Designing a Nanobody Against Ribosomal Protein L23a

How does a small protein hold on to a surface that is greasy in the middle and charged around the edge? That is the problem posed by this site on 60S ribosomal protein L23a, a component of the large ribosomal subunit. Oily side chains from a helix and a neighboring strand form a patch that wants to be covered, while lysines and aspartates around it need partners of opposite charge. The binder is a nanobody, a single antibody domain that reaches its target mainly through three loops, CDR1, CDR2 and CDR3. Every structure and every outcome below was computed; no experiment stands behind any of them.

Target, L23a: MKKKEDNNTLVFIVDVKANKHQIKQAVKKLYDIDVAKVNTLIRPDGEKKAYVRLAPDYDALDVANKIGII

Starting nanobody: QVQLVESGGGLVQAGGSLRLSCAASGRTGEIEATGWFRQAPGKEREIVGAIHWEVGIIYYADSVRGRVTISRDYAQNTVYLQMNSLKPEDTAVYYCAAAGSGKGGPINRLSTYDYWGQGTQVTVSS

This is the structural model for those sequences.
């Protein structure tokens, strides 16, 4: 099932030691939002990014504006 | 149980830079997040930015985005606020704050923070 919901995603720079579960719980607690899925990627320069997909009842653009990351 | 000490404040010309430090001591294992706040004369205390200790996620307030950077020295339990392109409206007392573990809440809100430092004055002259 290909999906527009997969684009409902916030991108964070995170500590390389942080795992998906820690990131999911931290984002839920810090911003009081529901998280559907977390994927992570370590770039060649050693920076780790987290792709945090929000639950359908949250809009990533609205949340990003509210918490000041865009 | 957690003590926070700010340093690095002072007088600087507009367009200049300062780096503030927040050193944490005591039961630092309880700290979930560190926030930087400021209070200008006659104004309410407002957030500047914050960092989550475990995962390293950072928040910046709109008024300072692009001009400040928050970083952390995990070994020294110290969080830094690097401020660049300073303006006279950045003049304020800057406070370091810490949120303890088990306290849920958005890191951009004053009520999230349990521990506060004494503050350090930043004065930006025109």
């Amino acid at each position: 099932m290909k999906k527009k919901e997969d684009n409902n995603t916030l991108v964070f720079i995170v500590d390389v030691k942080a795992n998906k579960h820690q990131i999911k719980q931290a984002v839920k607690k810090l911003y009081d939002i529901d998280v559907a899925k977390v994927n992570t990627l370590i770039r060649p320069d050693g920076e780790k990014k987290a792709y945090v997909r929000l639950a359908p009842d949250y809009d990533a653009l609205d949340v990003a504006n509210k918490i000041g990351i865009i | 149980q957690v003590q926070l000490v700010e340093s690095g404040g002072g007088l600087v010309q507009a367009g200049g830079s300062l780096r503030l430090s927040c050193a944490a001591s005591g039961r630092t294992g309880e700290i979930e997040a560190t926030g930087w706040f400021r209070q200008a004369p006659g104004k309410e205390r407002e957030i500047v930015g914050a960092i989550h200790w475990e995962v390293g996620i950072i928040y910046y307030a709109d008024s300072v985005r692009g001009r400040v950077t928050i970083s952390r020295d995990y070994a020294q339990n110290t969080v830094y606020l690097q401020m660049n392109s300073l303006k006279p409206e950045d003049t304020a007392v800057y406070y370091c704050a810490a949120a303890g573990s088990g306290k849920g809440g958005p890191i951009n809100r004053l009520s999230t923070y349990d521990y506060w430092g004494q503050g350090t004055q930043v004065t930006v002259s025109s």

Residues are numbered sequentially along each chain, not by an antibody scheme. On the target, Phe12 and Val14 lie in a strand, and Ile23, Ala26, Val27 and Leu30 in a helix; together they make up much of the greasy patch. Gln22 and Lys29 share that helix, while Asp15 and Asp32 sit in loops. In the starting model, the binder's CDR2 covered most of this surface. Its Val55 paired backbone to backbone with Asp15 and nestled among Ala18, Gln22, Ile23 and Ala26, and its Ile57 rested on Phe12. Glu32 in CDR1 formed a salt bridge with Lys29, and Ile107 in CDR3 covered Leu30. In each trial, replacements were made on the best design so far, the parent.

Trial 1. The replacements were isoleucine 57 to phenylalanine in CDR2, with glycine 105 to serine and isoleucine 107 to valine in CDR3. Together they were predicted to be harmless, no better than the parent, which stayed as it was. The binder shifted on the target. Phe57 now reached well beyond Phe12, touching Val14, Ile23, Ala26, Val27, Leu30 and Tyr31, and Val107 exchanged its contact with Leu30 for a backbone pairing with Ile67. But Glu32 lost its salt bridge with Lys29, and Glu54 its hydrogen bond to Gln22. The larger aromatic ring probably suited the greasy patch, with the lost polar contacts offsetting the gain.

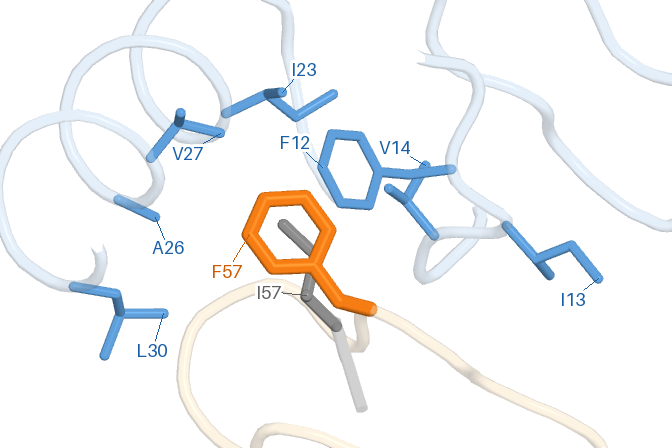
Isoleucine 57 to phenylalanine, with the old side chain in gray, the new one in orange and target residues Phe12, Ile13, Val14, Ile23, Ala26, Val27 and Leu30 in blue. These views use one predicted model apiece and draw its polar contacts as dashes; some don't hold up in repeat predictions, and the text doesn't count them.

Trial 2. Two CDR2 residues changed: valine 55 to threonine and isoleucine 58 to threonine. The pair was predicted to be helpful, and both were carried forward. Thr55 kept everything Val55 had, both the backbone pairing with Asp15 and the contacts with Ala18, Gln22, Ile23 and Ala26. At position 58, where isoleucine had no steady contact, the threonine's backbone formed a hydrogen bond to Tyr31. The binder also shifted, bringing Ile57 onto Leu30 and moving Tyr59 from Gly68 to Tyr31. Threonine is close to valine in size, which probably explains why position 55 kept its contacts; the share of each replacement in the gain is unknown.

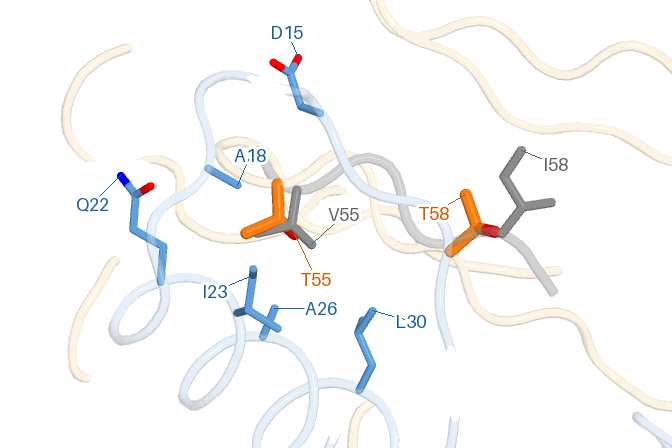
Valine 55 to threonine and isoleucine 58 to threonine, near target residues Asp15, Ala18, Gln22, Ile23, Ala26 and Leu30.

Trial 3. Here alanine 50 in CDR2 became tryptophan, and threonine 112 in CDR3 became glutamate. The combination was predicted to be severely harmful, so the parent was kept. In the parent, Ala50 only grazed Leu30, and Thr112 only grazed Lys29. With the replacements in place, the model no longer settled on a reliable placement, so there are no new contacts to read. Tryptophan is far bulkier than alanine and may not have fitted in so close a spot, but the trial cannot separate its effect from that of Glu112.

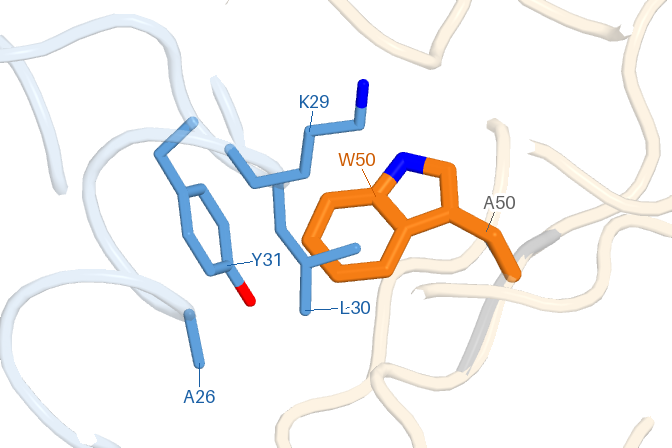
Alanine 50 to tryptophan, laid onto the parent's pose, near target residues Ala26, Lys29, Leu30 and Tyr31.

Trial 4. Two neighbors in CDR3 were replaced, lysine 103 to serine and glycine 104 to serine. This was predicted to be helpful, and both serines joined the parent. Ser103 kept the backbone hydrogen bond that Lys103 had made to the target's Lys29 and added a second hydrogen bond to the same residue. Ser104, like the glycine before it, made only slight contact with Lys29, while Glu32 lost its packing there. A likely reason for the gain is that a positive charge no longer sat beside the target's own lysine.

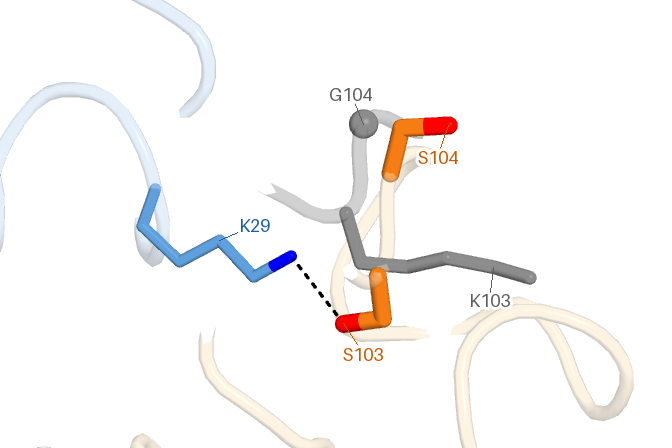
Lysine 103 to serine and glycine 104 to serine, near target residue Lys29.

Trial 5. Tyrosine 59 in CDR2 was changed to phenylalanine, and serine 104 in CDR3 to asparagine. The change was predicted to be harmless, with no real difference either way, and the parent stood. Phe59 stayed on Tyr31 and also reached Ile67. Asn104 lost even the faint touch on Lys29, and Ser103 lost its extra hydrogen bond there, while Glu32 regained both its packing and its salt bridge with that lysine. Since phenylalanine keeps the aromatic ring, the ring probably matters more at position 59 than tyrosine's hydroxyl.

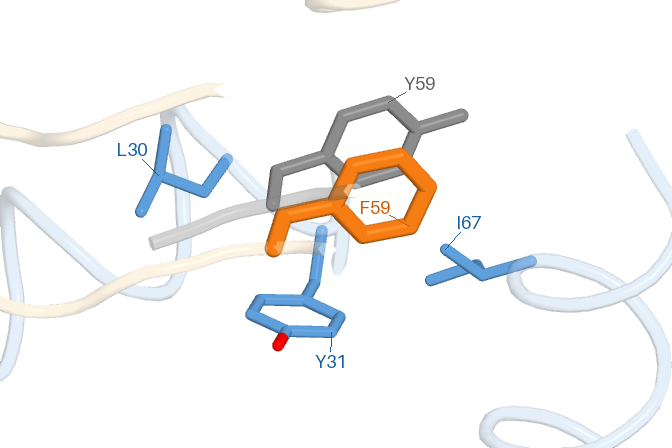
Tyrosine 59 to phenylalanine, near target residues Leu30, Tyr31 and Ile67.

Trial 6. This time tyrosine 59 became tryptophan, and isoleucine 107 in CDR3 became glutamate. Together they were predicted to be severely harmful, and neither was kept. In the parent, Tyr59 lay against Tyr31, and Ile107 covered Lys29 and Leu30. Afterward the model could not place the binder with any assurance. Glutamate might have drawn toward Lys29, but it would also have set a charge against greasy Leu30, which may be part of the trouble. How much the tryptophan contributed is unclear.

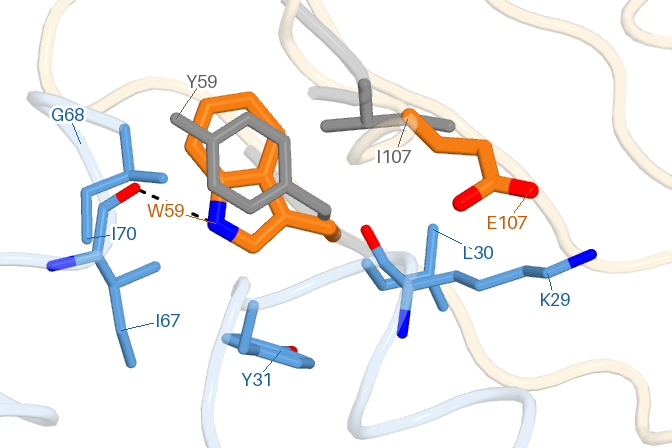
Tyrosine 59 to tryptophan and isoleucine 107 to glutamate, near target residues Lys29, Leu30, Tyr31, Ile67, Gly68 and Ile70.

Trial 7. Three replacements came together: glutamate 32 to tyrosine in CDR1, threonine 55 to isoleucine in CDR2 and serine 104 to glutamine in CDR3. The set was predicted to be severely harmful, leaving the parent unchanged. Before, Glu32 and Ser104 each lightly touched Lys29, while Thr55 held its backbone pairing with Asp15 and its four packing contacts. No dependable pose came out of the new model. Tyrosine has no negative charge to offer Lys29, which may have counted against it, but nothing here isolates one replacement from the other two.

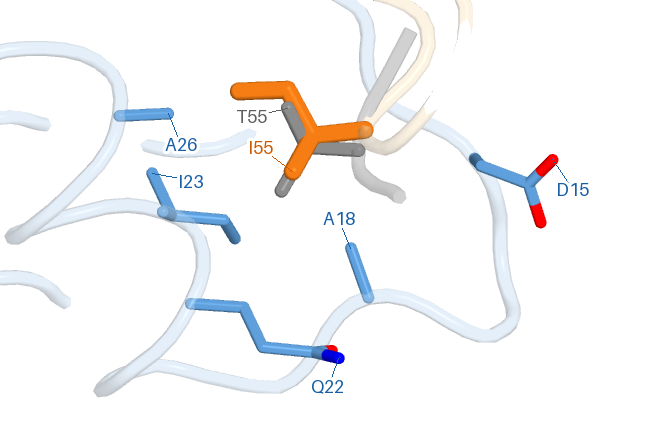
Threonine 55 to isoleucine, near target residues Asp15, Ala18, Gln22, Ile23 and Ala26.

Trial 8. Glutamate 54 in CDR2 was changed to valine and proline 106 in CDR3 to arginine. The pair was predicted to be helpful, and both entered the parent. Glu54 had only skimmed Asp15, Ala18 and Gln22, whereas Val54 settled against Gln22. Pro106 had touched nothing steadily; Arg106 lay along Asp32 and formed a salt bridge with it. That match of opposite charges probably helped, though Val54 may have contributed as well.

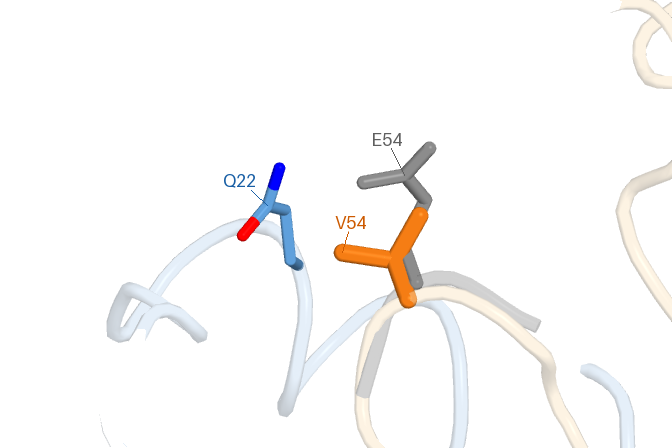
Glutamate 54 to valine, near target residue Gln22.

Trial 9. The replacements were glutamate 32 to aspartate in CDR1 and valine 54 to phenylalanine in CDR2. They were predicted to be severely harmful as a pair, and the parent was retained. Asp32 kept the salt bridge with Lys29 but lost the packing that went with it, perhaps because aspartate is the shorter side chain. Phe54 gave up its firm contact with Gln22 and merely brushed Asp15, Ala18 and Gln22. These losses look modest beside so large a drop, so the contacts explain it only in part.

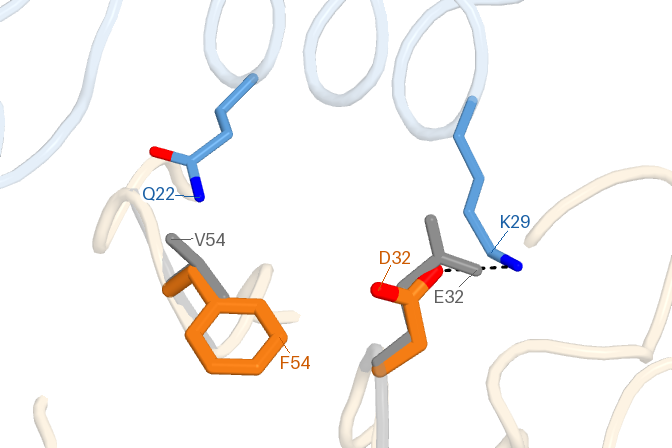
Valine 54 to phenylalanine and glutamate 32 to aspartate, near target residues Gln22 and Lys29.

Trial 10. Both replacements fell in CDR2, alanine 50 to glutamate and valine 54 to asparagine. The result was predicted to be severely harmful, and the parent went on unaltered. Ala50 had sat lightly by Leu30, and Val54 against Gln22; the new model gave no trustworthy arrangement to compare. Glutamate is both larger than alanine and charged, a doubtful neighbor for a greasy leucine, but Asn54 could also have played a part.

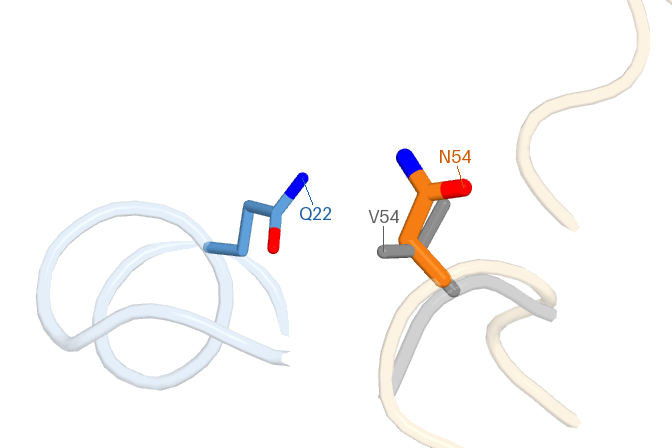
Valine 54 to asparagine, near target residue Gln22.

Trial 11. In CDR3, isoleucine 107 became leucine and leucine 110 became isoleucine. This was predicted to be helpful, and the parent took on both. Leu107 still covered Lys29 and Leu30 and gained a backbone-to-backbone hydrogen bond with Lys29. Position 110 had no steady contact before or after. Nearby, Tyr59 picked up Leu30 as His52 let go of it. Leucine is as greasy as isoleucine and the same size, which probably let it keep the old packing while the new pairing formed.

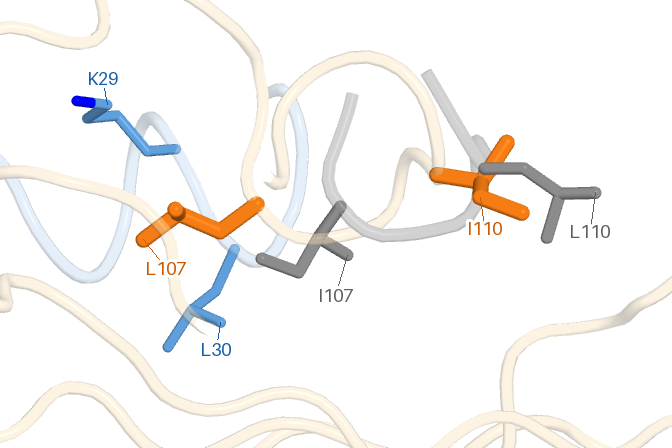
Isoleucine 107 to leucine and leucine 110 to isoleucine, near target residues Lys29 and Leu30.

Trial 12. Threonine 55 in CDR2 was replaced with serine, and serine 103 in CDR3 with aspartate. The two were predicted to be harmless, about level with the parent, which was kept. Ser55 held the backbone pairing with Asp15 but lost the packing on Ala18, Gln22, Ile23 and Ala26, as might be expected of a smaller side chain. Asp103 kept the backbone hydrogen bond to Lys29, and Ile57 gained Ala26. Why the lost packing cost so little is not clear from the contacts.

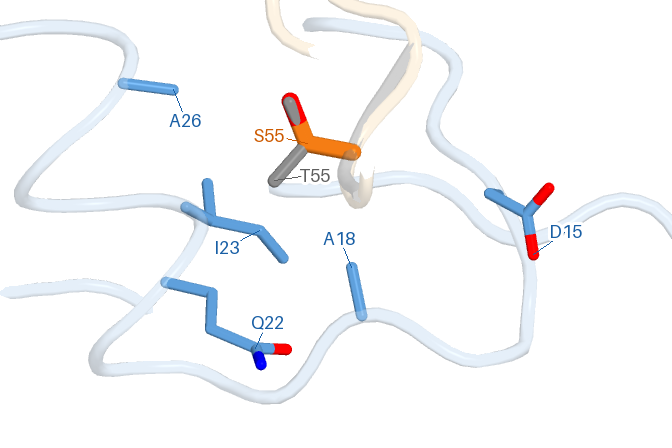
Threonine 55 to serine, near target residues Asp15, Ala18, Gln22, Ile23 and Ala26.

Trial 13. Valine 54 became serine and isoleucine 57 became valine in CDR2, while asparagine 108 became valine in CDR3. Together these were predicted to be harmful, and the parent remained in place. Ser54 slipped from firm contact with Gln22 to a light touch. Val57 kept Phe12 and Leu30 and gained Ala26, but lost Val14. Val108 gave up the hydrogen bond that Asn108 had made to Asp32. Smaller side chains at 54 and 57 probably covered the surface less well, though the three effects cannot be separated.

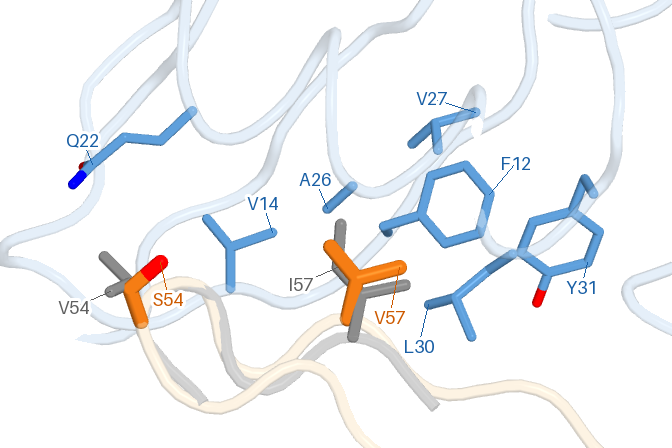
Isoleucine 57 to valine and valine 54 to serine, near target residues Phe12, Val14, Gln22, Ala26, Val27, Leu30 and Tyr31.

Trial 14. Threonine 34 in CDR1 became isoleucine, and in CDR3 asparagine 108 became threonine and aspartate 114 became serine. The trio was predicted to be helpful, and all three were carried forward. Thr108 lost the hydrogen bond to Asp32 and only skimmed Lys29 and Leu30; positions 34 and 114 touched nothing steadily before or after. The gains lay elsewhere: Ile57 reached Ala26 and Tyr31, and the framework residue Arg72 formed a salt bridge with Asp15, while Tyr74 lost its hydrogen bond there. How the replacements brought this about is not something the contacts reveal.

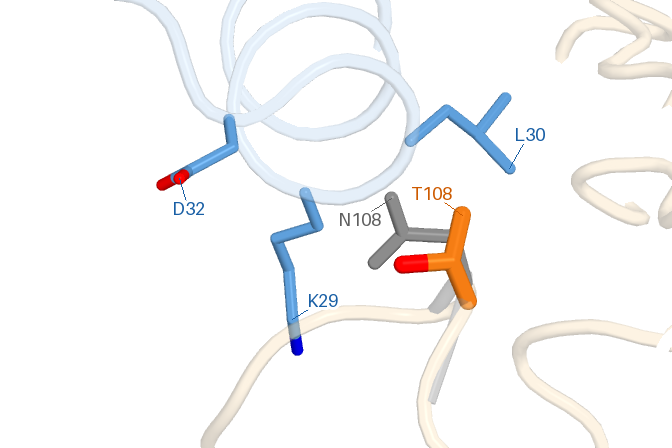
Asparagine 108 to threonine, near target residues Lys29, Leu30 and Asp32.

Trial 15. In CDR2, isoleucine 57 was changed to methionine and tyrosine 59 to phenylalanine. The pair was predicted to be harmless, neither gaining nor losing ground, so the parent stayed. Met57 kept Phe12, Val14 and Tyr31 and added Val27, but lost Ala26 and Leu30. Phe59 kept Tyr31 and lost Leu30. Both newcomers are large and greasy, which probably explains why the patch accepted them.

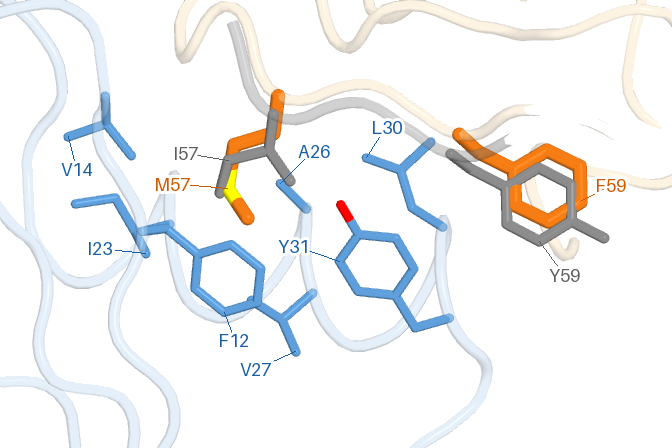
Isoleucine 57 to methionine and tyrosine 59 to phenylalanine, near target residues Phe12, Val14, Ile23, Ala26, Val27, Leu30 and Tyr31.

Trial 16. The same two positions, isoleucine 57 and tyrosine 59, were both replaced with glycine. This was predicted to be severely harmful, and the parent was left alone. Ile57 had covered Phe12, Val14, Ala26, Leu30 and Tyr31, and Tyr59 had covered Leu30 and Tyr31. The model then lost any secure placement of the binder. Glycine has no side chain to cover a greasy surface, which is the likely reason, although the two positions were not tested apart.

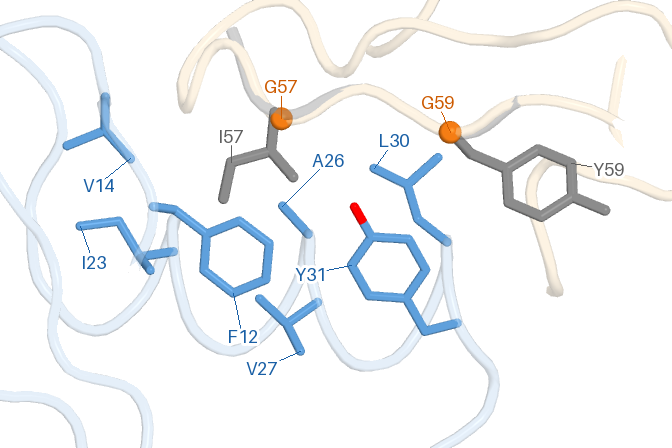
Isoleucine 57 to glycine and tyrosine 59 to glycine, laid onto the parent's pose, near target residues Phe12, Val14, Ile23, Ala26, Val27, Leu30 and Tyr31.

Trial 17. Histidine 52 in CDR2 became tyrosine, and leucine 107 in CDR3 became methionine. Together they were predicted to be harmful, and neither was adopted. Tyr52 kept Ala26 and gained Leu30, and Met107 kept all of Leu107's contacts. Around them, Glu32 lost its packing on Lys29 and Thr55 its contact with Ala26, while Tyr74 gained Lys17. The direct contacts would not have foretold a decline; the losses nearby may account for some of it.

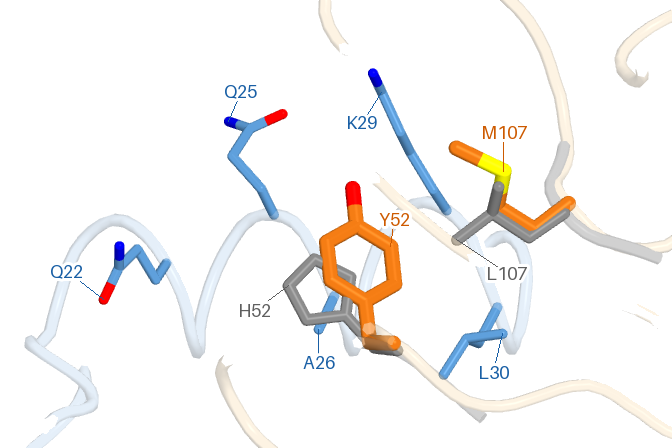
Histidine 52 to tyrosine and leucine 107 to methionine, near target residues Gln22, Gln25, Ala26, Lys29 and Leu30.

The overall best was the design from trial 14, predicted to be far better than the starting nanobody.

Final nanobody: QVQLVESGGGLVQAGGSLRLSCAASGRTGEIEAIGWFRQAPGKEREIVGAIHWVTGITYYADSVRGRVTISRDYAQNTVYLQMNSLKPEDTAVYYCAAAGSGSSGRLTRISTYSYWGQGTQVTVSS

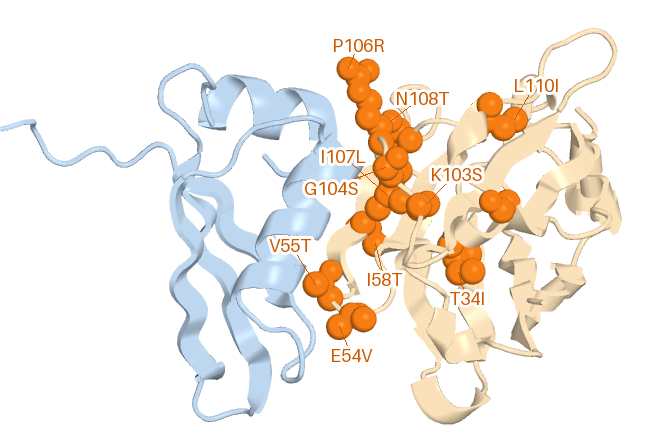
The whole final complex, with the target in pale blue, the binder in pale orange and the side chains that differ from the start as orange spheres.

What does this target want from a binder? The predictions favor a greasy center in CDR2. Position 57 calls for a sizable oily side chain over Phe12, Val14, Ala26 and Leu30: isoleucine served best, phenylalanine and methionine held level in their trials, and the sets containing valine or glycine fell behind. Position 59 favors an aromatic ring on Tyr31, either tyrosine or phenylalanine, while tryptophan failed only alongside Glu107. At 55, a small residue that keeps the backbone pairing with Asp15 is favored, with threonine filling the space well. Valine is the choice at 54, against Gln22; phenylalanine, asparagine and serine all appeared in losing sets.

Around that center, charge should be matched. The predictions favor glutamate at 32 facing Lys29, arginine at 106 facing Asp32 and the framework's Arg72 facing Asp15. In CDR3, leucine at 107 is favored over Lys29 and Leu30, and serine at 103 beside Lys29, where aspartate also held level.

The things to avoid are bulk or charge at position 50, where alanine was the only residue to do well, a charge at 107 against Leu30, and bare glycine at 57 and 59. Most of these lessons come from replacements made together, so they are best taken as leanings to test one at a time.